# Reading an antibody interface on a Knr4/Smi1-like protein

The target is a Knr4/Smi1-like domain-containing protein from Bacteroidota. The site is made mostly of loops, flanked by helices, and mixes hydrophobic with charged side chains.

Target sequence: MKNIDKNAAPSSEEIEIFLKQVDFILPDGFISFFKETNGADISTDENYILLWALTDMMDMNKDYKVQDYAPEFFIFGSDGGNTALAIEKITGDIYEMPFIGMSNDAAIFKNNSFKEFIEDI

Starting antibody Fv: VH: EVQLVQSGAEVKKPGASVKVSCKASGYTFTNEFIHWVRQAPGQGLEWIGGINPYNGVPFYRRKFQGRVTMTADTSTSTVYMELSSLRSEDTAVYYCARGSGDRKQYFDYWGQGTLVTVSS VL: DVQVTQSPSSLSASVGDRVTITCRSSQSLQIEGLHNFLSWYLHKPGKAPQLLIYEASKRASGVPDRFSGSGSGTDFTLTISSLQPEDFATYYCQQYLVNPLTFGQGTKVEIK

A model of the two together, with the target as the first chain:
Amino acid sequence: MKNIDKNAAPSSEEIEIFLKQVDFILPDGFISFFKETNGADISTDENYILLWALTDMMDMNKDYKVQDYAPEFFIFGSDGGNTALAIEKITGDIYEMPFIGMSNDAAIFKNNSFKEFIEDI
Amino acid sequence: EVQLVQSGAEVKKPGASVKVSCKASGYTFTNEFIHWVRQAPGQGLEWIGGINPYNGVPFYRRKFQGRVTMTADTSTSTVYMELSSLRSEDTAVYYCARGSGDRKQYFDYWGQGTLVTVSS
Amino acid sequence: DVQVTQSPSSLSASVGDRVTITCRSSQSLQIEGLHNFLSWYLHKPGKAPQLLIYEASKRASGVPDRFSGSGSGTDFTLTISSLQPEDFATYYCQQYLVNPLTFGQGTKVEIK
């Protein structure tokens, strides 16, 4: 059973600020999702996924120094533990990676579509 | 003034590689993306990919992944595109272009183009 | 992938004519409260493409007033109010909202 606790939509200013800060080309479905829901908690019987608000994403990438440790990736959420959810900048594909021990090489492929990734949680 | 100057025409055989350069001037090189777009004879424009020169991270159209490599040399303000395993359908004029706007994804300045001919 | 499709594929016109070219996207290129992520280019044989319009409706620097862009969402139009001899070219729309960046197939504008 999947339970999705959606945040309210972001303001257009929050979207604009986010788009100005992103240094790669966003995959299809990403903005479509977040323009309606500025982050969400997604829980199933077996899994938990936290999708961060757009402004929190920028703060998290800065705070975890993702540009230093895994510059090919952009993190947008977590499993509530040591696993970040990430977009590979080169392809737009969705990966998981550890917060502790973060590197490009530590990333594990999950899906080649953001939309499918969200649907399959 | 912003200028993008590309290397000269290339003639290659199938299976070879080609490396095209694009030297940028007139702006801060690391502030904007550089993209590559090609036009095959009788065809429209096709986006290949691009690179963020600030961090050297490229992004490719999926159909070219595995055959294309884009790099940036900040010391010379130059971007390179290398296309390997060339086929006759890779014959095209290859343009570099500066990405502009908040997301650096529409192309305000273009290089002069580099003709790459792939023939037996 | 987001598909952008232009209409017509080609047209013949005389100097002084008003020309309209349409571009249709398979997905909306608008983020509500922001602009539309569509650009237009002019391309002549043997020359580099030239940016005409960005954000669907804004003229690039140095582009004459006779060029205008309009539309939103999935439907966009490039208008040349009075065609000049230097305007015979192929015109392309381009979406820049999502990866991959994609161009329309082009519209060739020829002199009668």

HC and LC mark the antibody's heavy and light chain residues, numbered sequentially along each chain. Residues without either label belong to the target. Each mutant is ranked against the working design, the best so far. All structures and shifts in binding are computed, and none has been checked by experiment.

## The contacts around I25 and the neighbouring helix

What do HC F59M and LC N99F do together? HC F59 lies against I25 and I90, while LC N99 touches I25 and shares a backbone hydrogen bond with L26.

Result: The mutant is predicted to bind far worse, with no reliable placement on the target. Either substitution could upset the fit around I25.

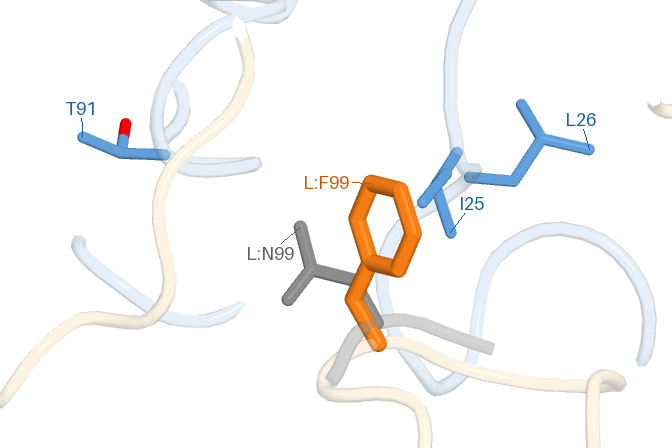
LC N99F is laid onto the earlier pose near I25, L26 and T91, with the old side chain gray, the new one orange and the target blue. Each close-up shows one of several predicted models, with close polar atoms joined by dashes; the discussion ignores those that don't recur across predictions.

What about HC F59A with LC V98F? The first removes the ring touching I25 and I90, and the second enlarges a side chain resting on D28.

Result: The pair comes out far behind in the prediction, its pose uncertain. A cavity, crowding or both may be responsible.

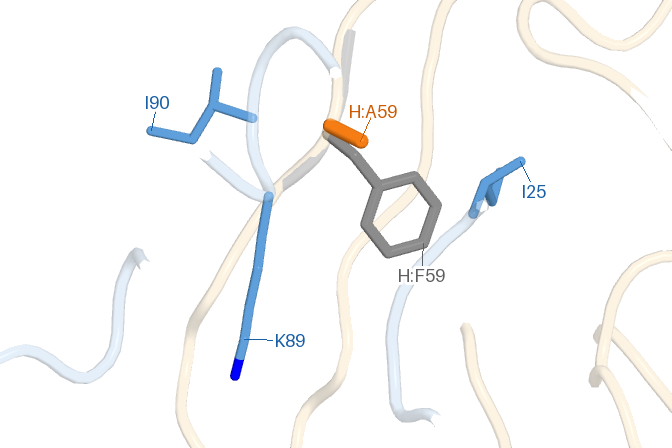
HC F59A is overlaid on the earlier pose beside I25, K89 and I90.

How does LC L34S fare? The leucine sits against I15 and E16 on a target helix.

Result: It is predicted to diminish binding sharply, and no clear pose emerges. Small, polar serine probably cannot cover I15 as leucine does.

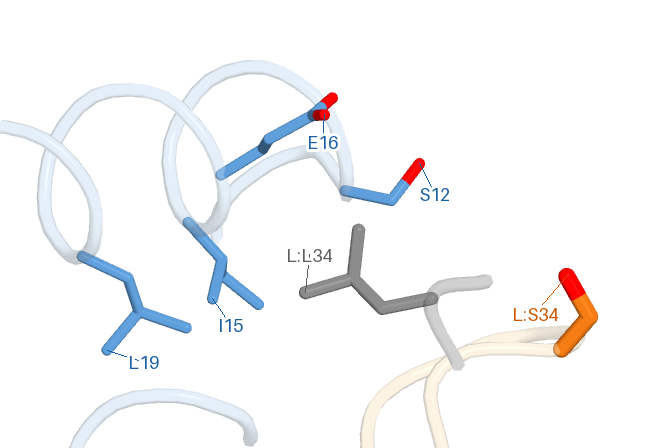
LC L34S appears on the earlier pose with S12, I15, E16 and L19.

What happens with HC Q105R and LC L101D? Both original residues contact I25.

Result: The modelled interface deteriorates badly, leaving no dependable pose. Burying charge against an isoleucine is likely costly, though the two effects cannot be separated.

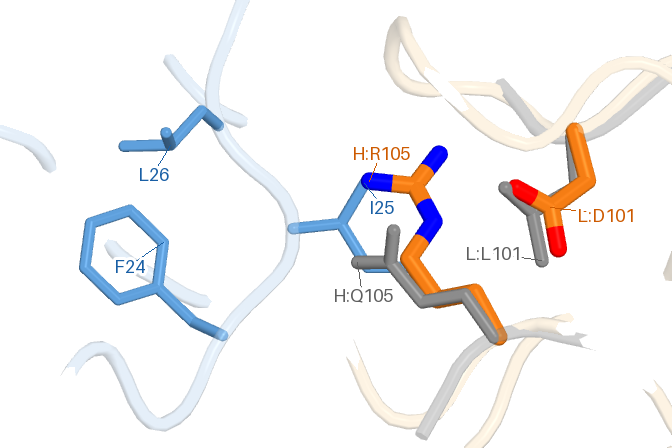
HC Q105R and LC L101D are placed on the earlier pose near F24, I25 and L26.

## CDR-H2 and the light chain loops

Where do HC V57I and LC Q30L lead? HC V57 leans on K89, and LC Q30 only grazes K35.

Result: This mutant is predicted to bind better and becomes the working design. HC I57 keeps K89 and reaches E72, while LC L30 still just brushes K35. Isoleucine's extra carbon may fill space, but either substitution could supply the gain.

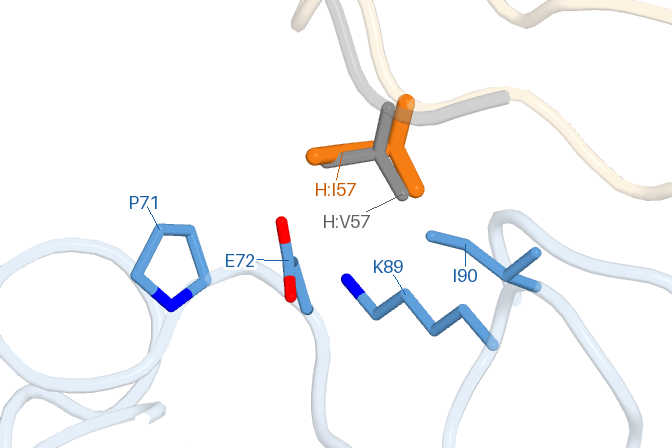
HC V57I is shown with P71, E72, K89 and I90.

Does HC Y54K matter? The tyrosine has no lasting contact with the target.

Result: It is predicted to boost binding and is carried forward. Lysine finds no stable partner either, so contacts do not explain the gain. Longer-range attraction to this acidic target is one possibility.

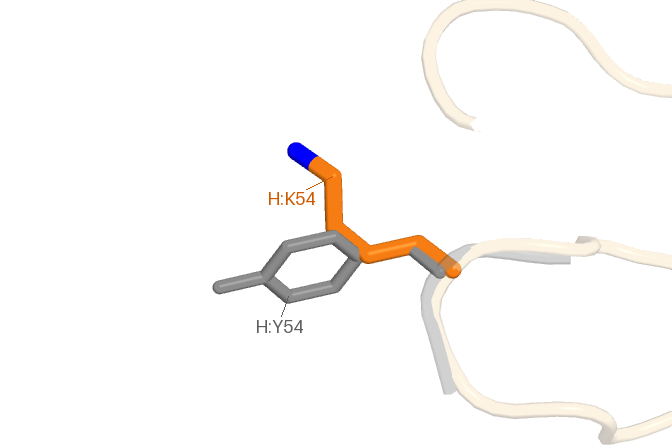
HC Y54K has no target residue close enough to draw.

What follows from HC P58V and LC N99D? HC P58 rests on I90, and LC N99 meets I25 and the L26 backbone.

Result: Predicted binding is far worse, and the pose is unresolved. Losing proline's rigidity or bringing a charge beside I25 could each be to blame.

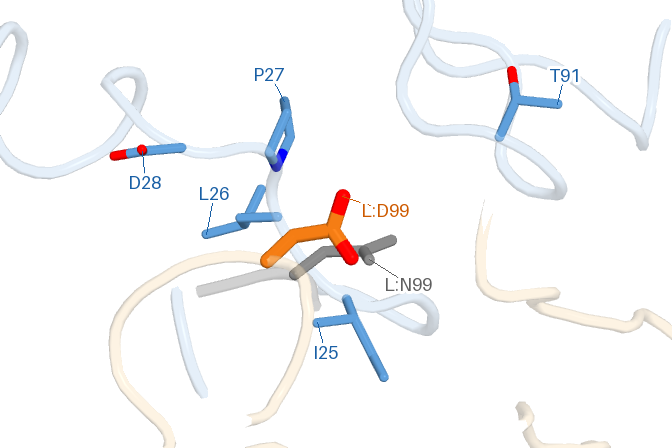
LC N99D is set on the earlier pose among I25, L26, P27, D28 and T91.

And LC N99L alone? It replaces the same asparagine, next to I25 and L26, with a nonpolar residue of similar size.

Result: The mutant falls far behind in the prediction and cannot be placed reliably. Although the L26 hydrogen bond uses backbone atoms, asparagine's side chain may hold the loop in shape for it.

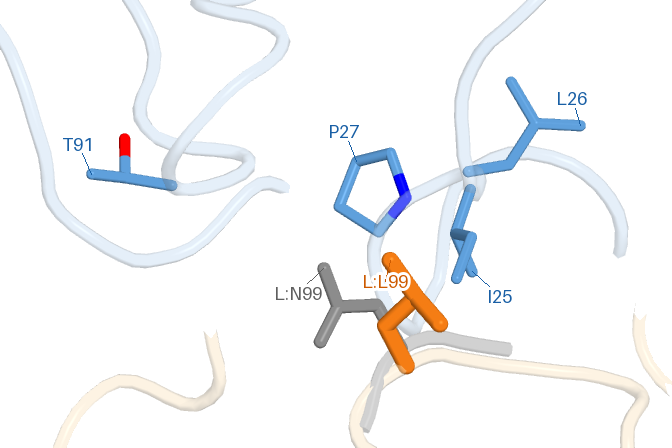
LC N99L is superimposed on the earlier pose by I25, L26, P27 and T91.

How do HC F59Y and HC R103F compare with the working design? HC F59 spans I25 and I90, and HC R103 contacts L19.

Result: The modelled interface deteriorates greatly. HC F103 retains L19, but HC Y59 shifts to F24 and K89 and hydrogen-bonds to the D23 backbone. Its hydroxyl may pull the ring off the isoleucines, though HC R103F could also contribute.

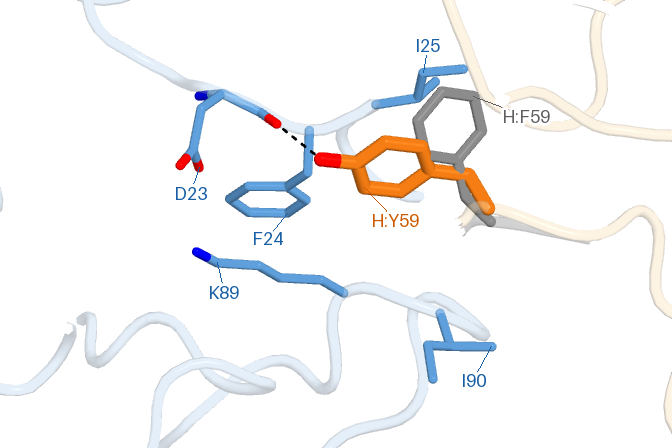
HC F59Y is drawn with D23, F24, I25, K89 and I90.

What if HC I57N accompanies HC P58A? HC I57 now touches P71, E72 and K89, and its proline neighbour touches I90.

Result: Together they are predicted to bind much worse, without a trustworthy pose. The loop plausibly loses nonpolar contact, stiffness or both.

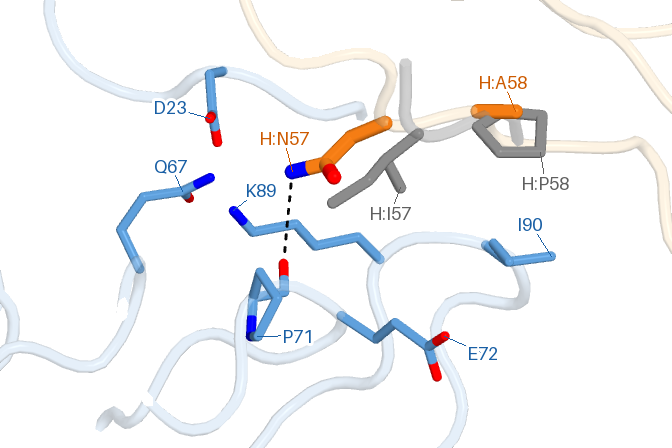
HC I57N and HC P58A are shown near P71, E72, K89 and I90.

## The light chain at D28

What does LC V98L do? The valine rests against D28, next to LC N99.

Result: It is predicted to diminish binding greatly. Leucine scarcely reaches D28, and the hydrogen bonds from LC Q27 to D28 and LC N99 to L26 disappear. New contacts, HC Q65 with T91 and LC L34 with S12, suggest that the larger residue shifts the antibody.

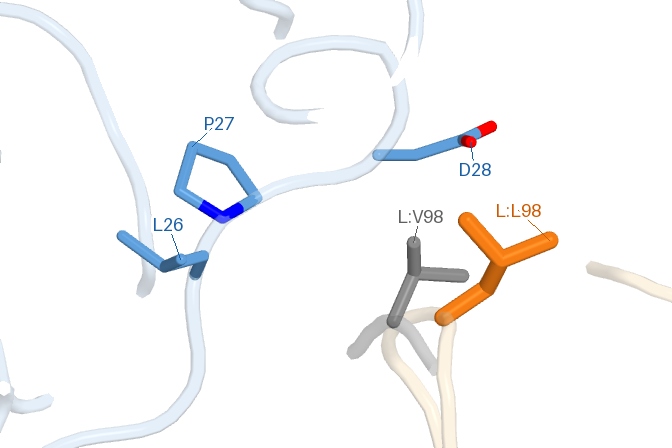
LC V98L is seen beside L26, P27 and D28.

Is LC V98I any different? It also enlarges the valine at D28, but retains the branch near the backbone.

Result: It comes out behind in the prediction, by less than leucine. The D28 contact survives, yet the same hydrogen bonds vanish and the same T91 and S12 contacts appear. The space seems sized for valine.

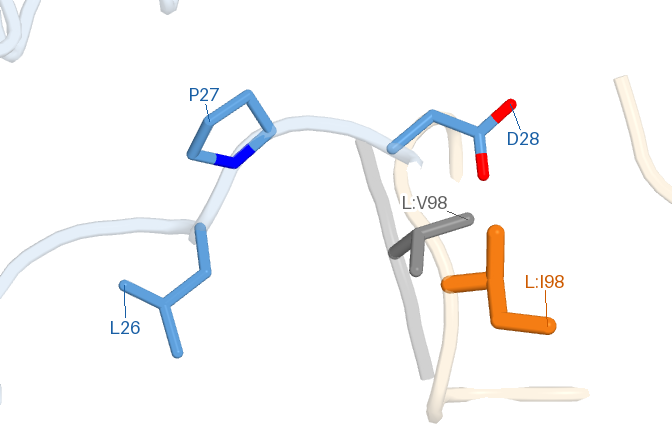
LC V98I is pictured with L26, P27 and D28.

## Along the helix from S12 to K20

What comes of LC Q27M with LC L34G? LC Q27 hydrogen-bonds to D28, and LC L34 covers I15 and E16.

Result: The mutant is predicted to bind far worse. LC M27 only skims D28, I31 and S32, and LC G34 has no steady partner. LC H35 gains a hydrogen bond and contact with E16, HC Q65 meets T91, and HC D102 no longer sits near the like-charged E16. These changes apparently cannot offset the losses.

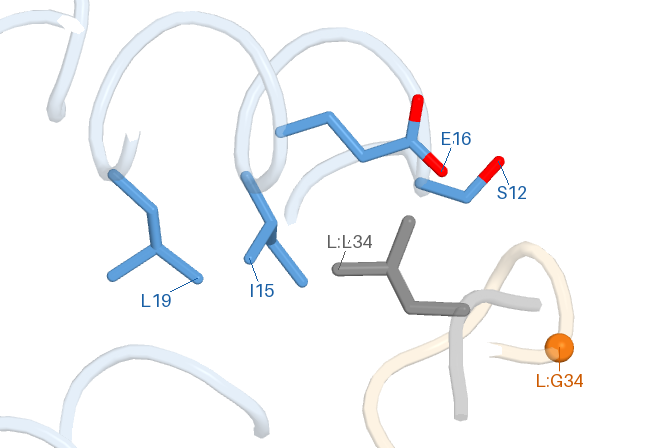
LC L34G is shown with S12, I15, E16 and L19.

How about HC E32Y with HC R103S? HC E32 makes no consistent target contact, while HC R103 lies against L19.

Result: The modelled interface improves, and both substitutions join the working design. HC Y32 has no steady contact and HC S103 merely grazes L19. However, LC F37 now meets L19, HC F33 reaches F24 and LC L34 adds S12, although HC I57 loses E72. Serine may let its neighbours settle closer, or removing glutamate may ease repulsion from the acidic target.

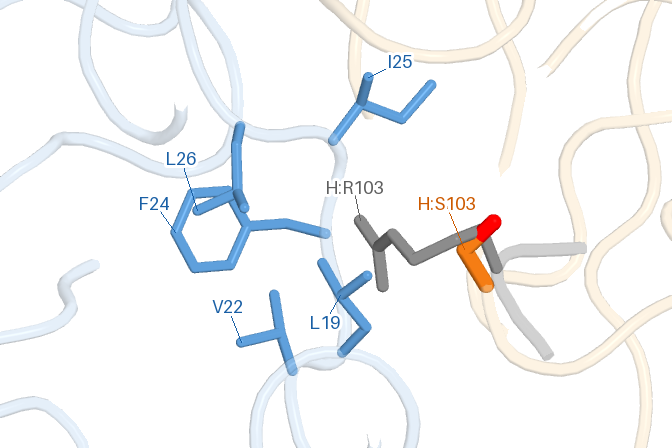
HC R103S appears with L19, V22, F24, I25 and L26.

What is the effect of HC D102W and LC L34Y? HC D102 touches K20 near the like-charged E16, and LC L34 contacts S12, I15 and E16.

Result: The prediction puts this pair far behind. HC W102 lies against E16 and K20, but LC Y34 keeps only E16. HC F33 loses F24, while LC D1 gains a backbone hydrogen bond to D28. Uncovering I15 is a plausible cost, though tryptophan's bulk may matter too.

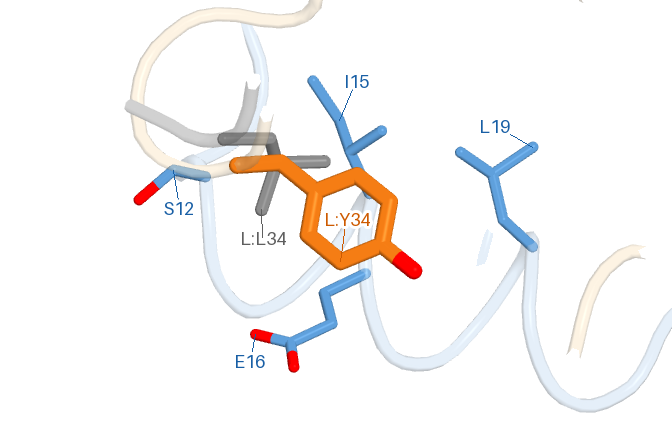
LC L34Y is drawn alongside S12, I15, E16 and L19.

How does LC E32R fare with LC N99H? LC E32 brushes S12, and LC N99 contacts I25 and the L26 backbone.

Result: Predicted binding diminishes steeply, with no convincing pose. The other LC N99 mutants make histidine the likelier cause, but arginine is not ruled out.

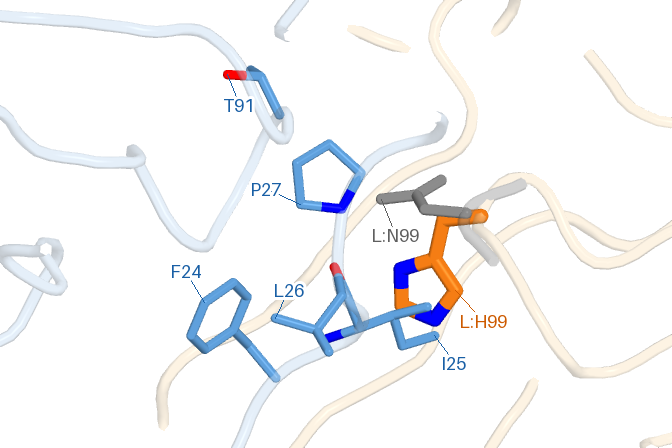
LC N99H is mapped onto the earlier pose near F24, I25, L26, P27 and T91.

## The whole interface

The top-ranked design carries HC E32Y, HC Y54K, HC V57I, HC R103S and LC Q30L. It has a confidently modelled interface and is predicted to bind far better than the start.

Final sequence: VH: EVQLVQSGAEVKKPGASVKVSCKASGYTFTNYFIHWVRQAPGQGLEWIGGINPKNGIPFYRRKFQGRVTMTADTSTSTVYMELSSLRSEDTAVYYCARGSGDSKQYFDYWGQGTLVTVSS VL: DVQVTQSPSSLSASVGDRVTITCRSSQSLLIEGLHNFLSWYLHKPGKAPQLLIYEASKRASGVPDRFSGSGSGTDFTLTISSLQPEDFATYYCQQYLVNPLTFGQGTKVEIK

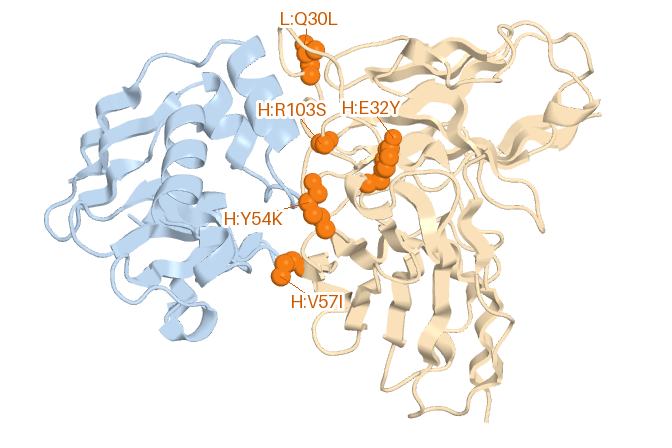
The final complex shows the target in pale blue and the antibody in pale orange, with substituted side chains as orange spheres.

The predictions favor a snug, uncharged surround for I25, supplied by HC W47, HC F59, HC Q105, LC N99 and LC L101. Phenylalanine at HC 59 also reaches I90, alongside proline at HC 58. On the light chain, single substitutions support leucine at LC 34 against the helix, compact valine at LC 98 and asparagine at LC 99.

The polar contacts to preserve are the backbone hydrogen bonds from HC Y60 to I90 and LC N99 to L26, the hydrogen bonds from HC N55 to D23 and LC Q27 to D28, and the salt bridge from HC R62 to D93.

Predicted gains lie around the edge: lysine at HC 54, isoleucine at HC 57 paired with leucine at LC 30, and small serine at HC 103 paired with tyrosine at HC 32. The models argue against adding charge beside I25, enlarging LC V98 or shrinking LC L34.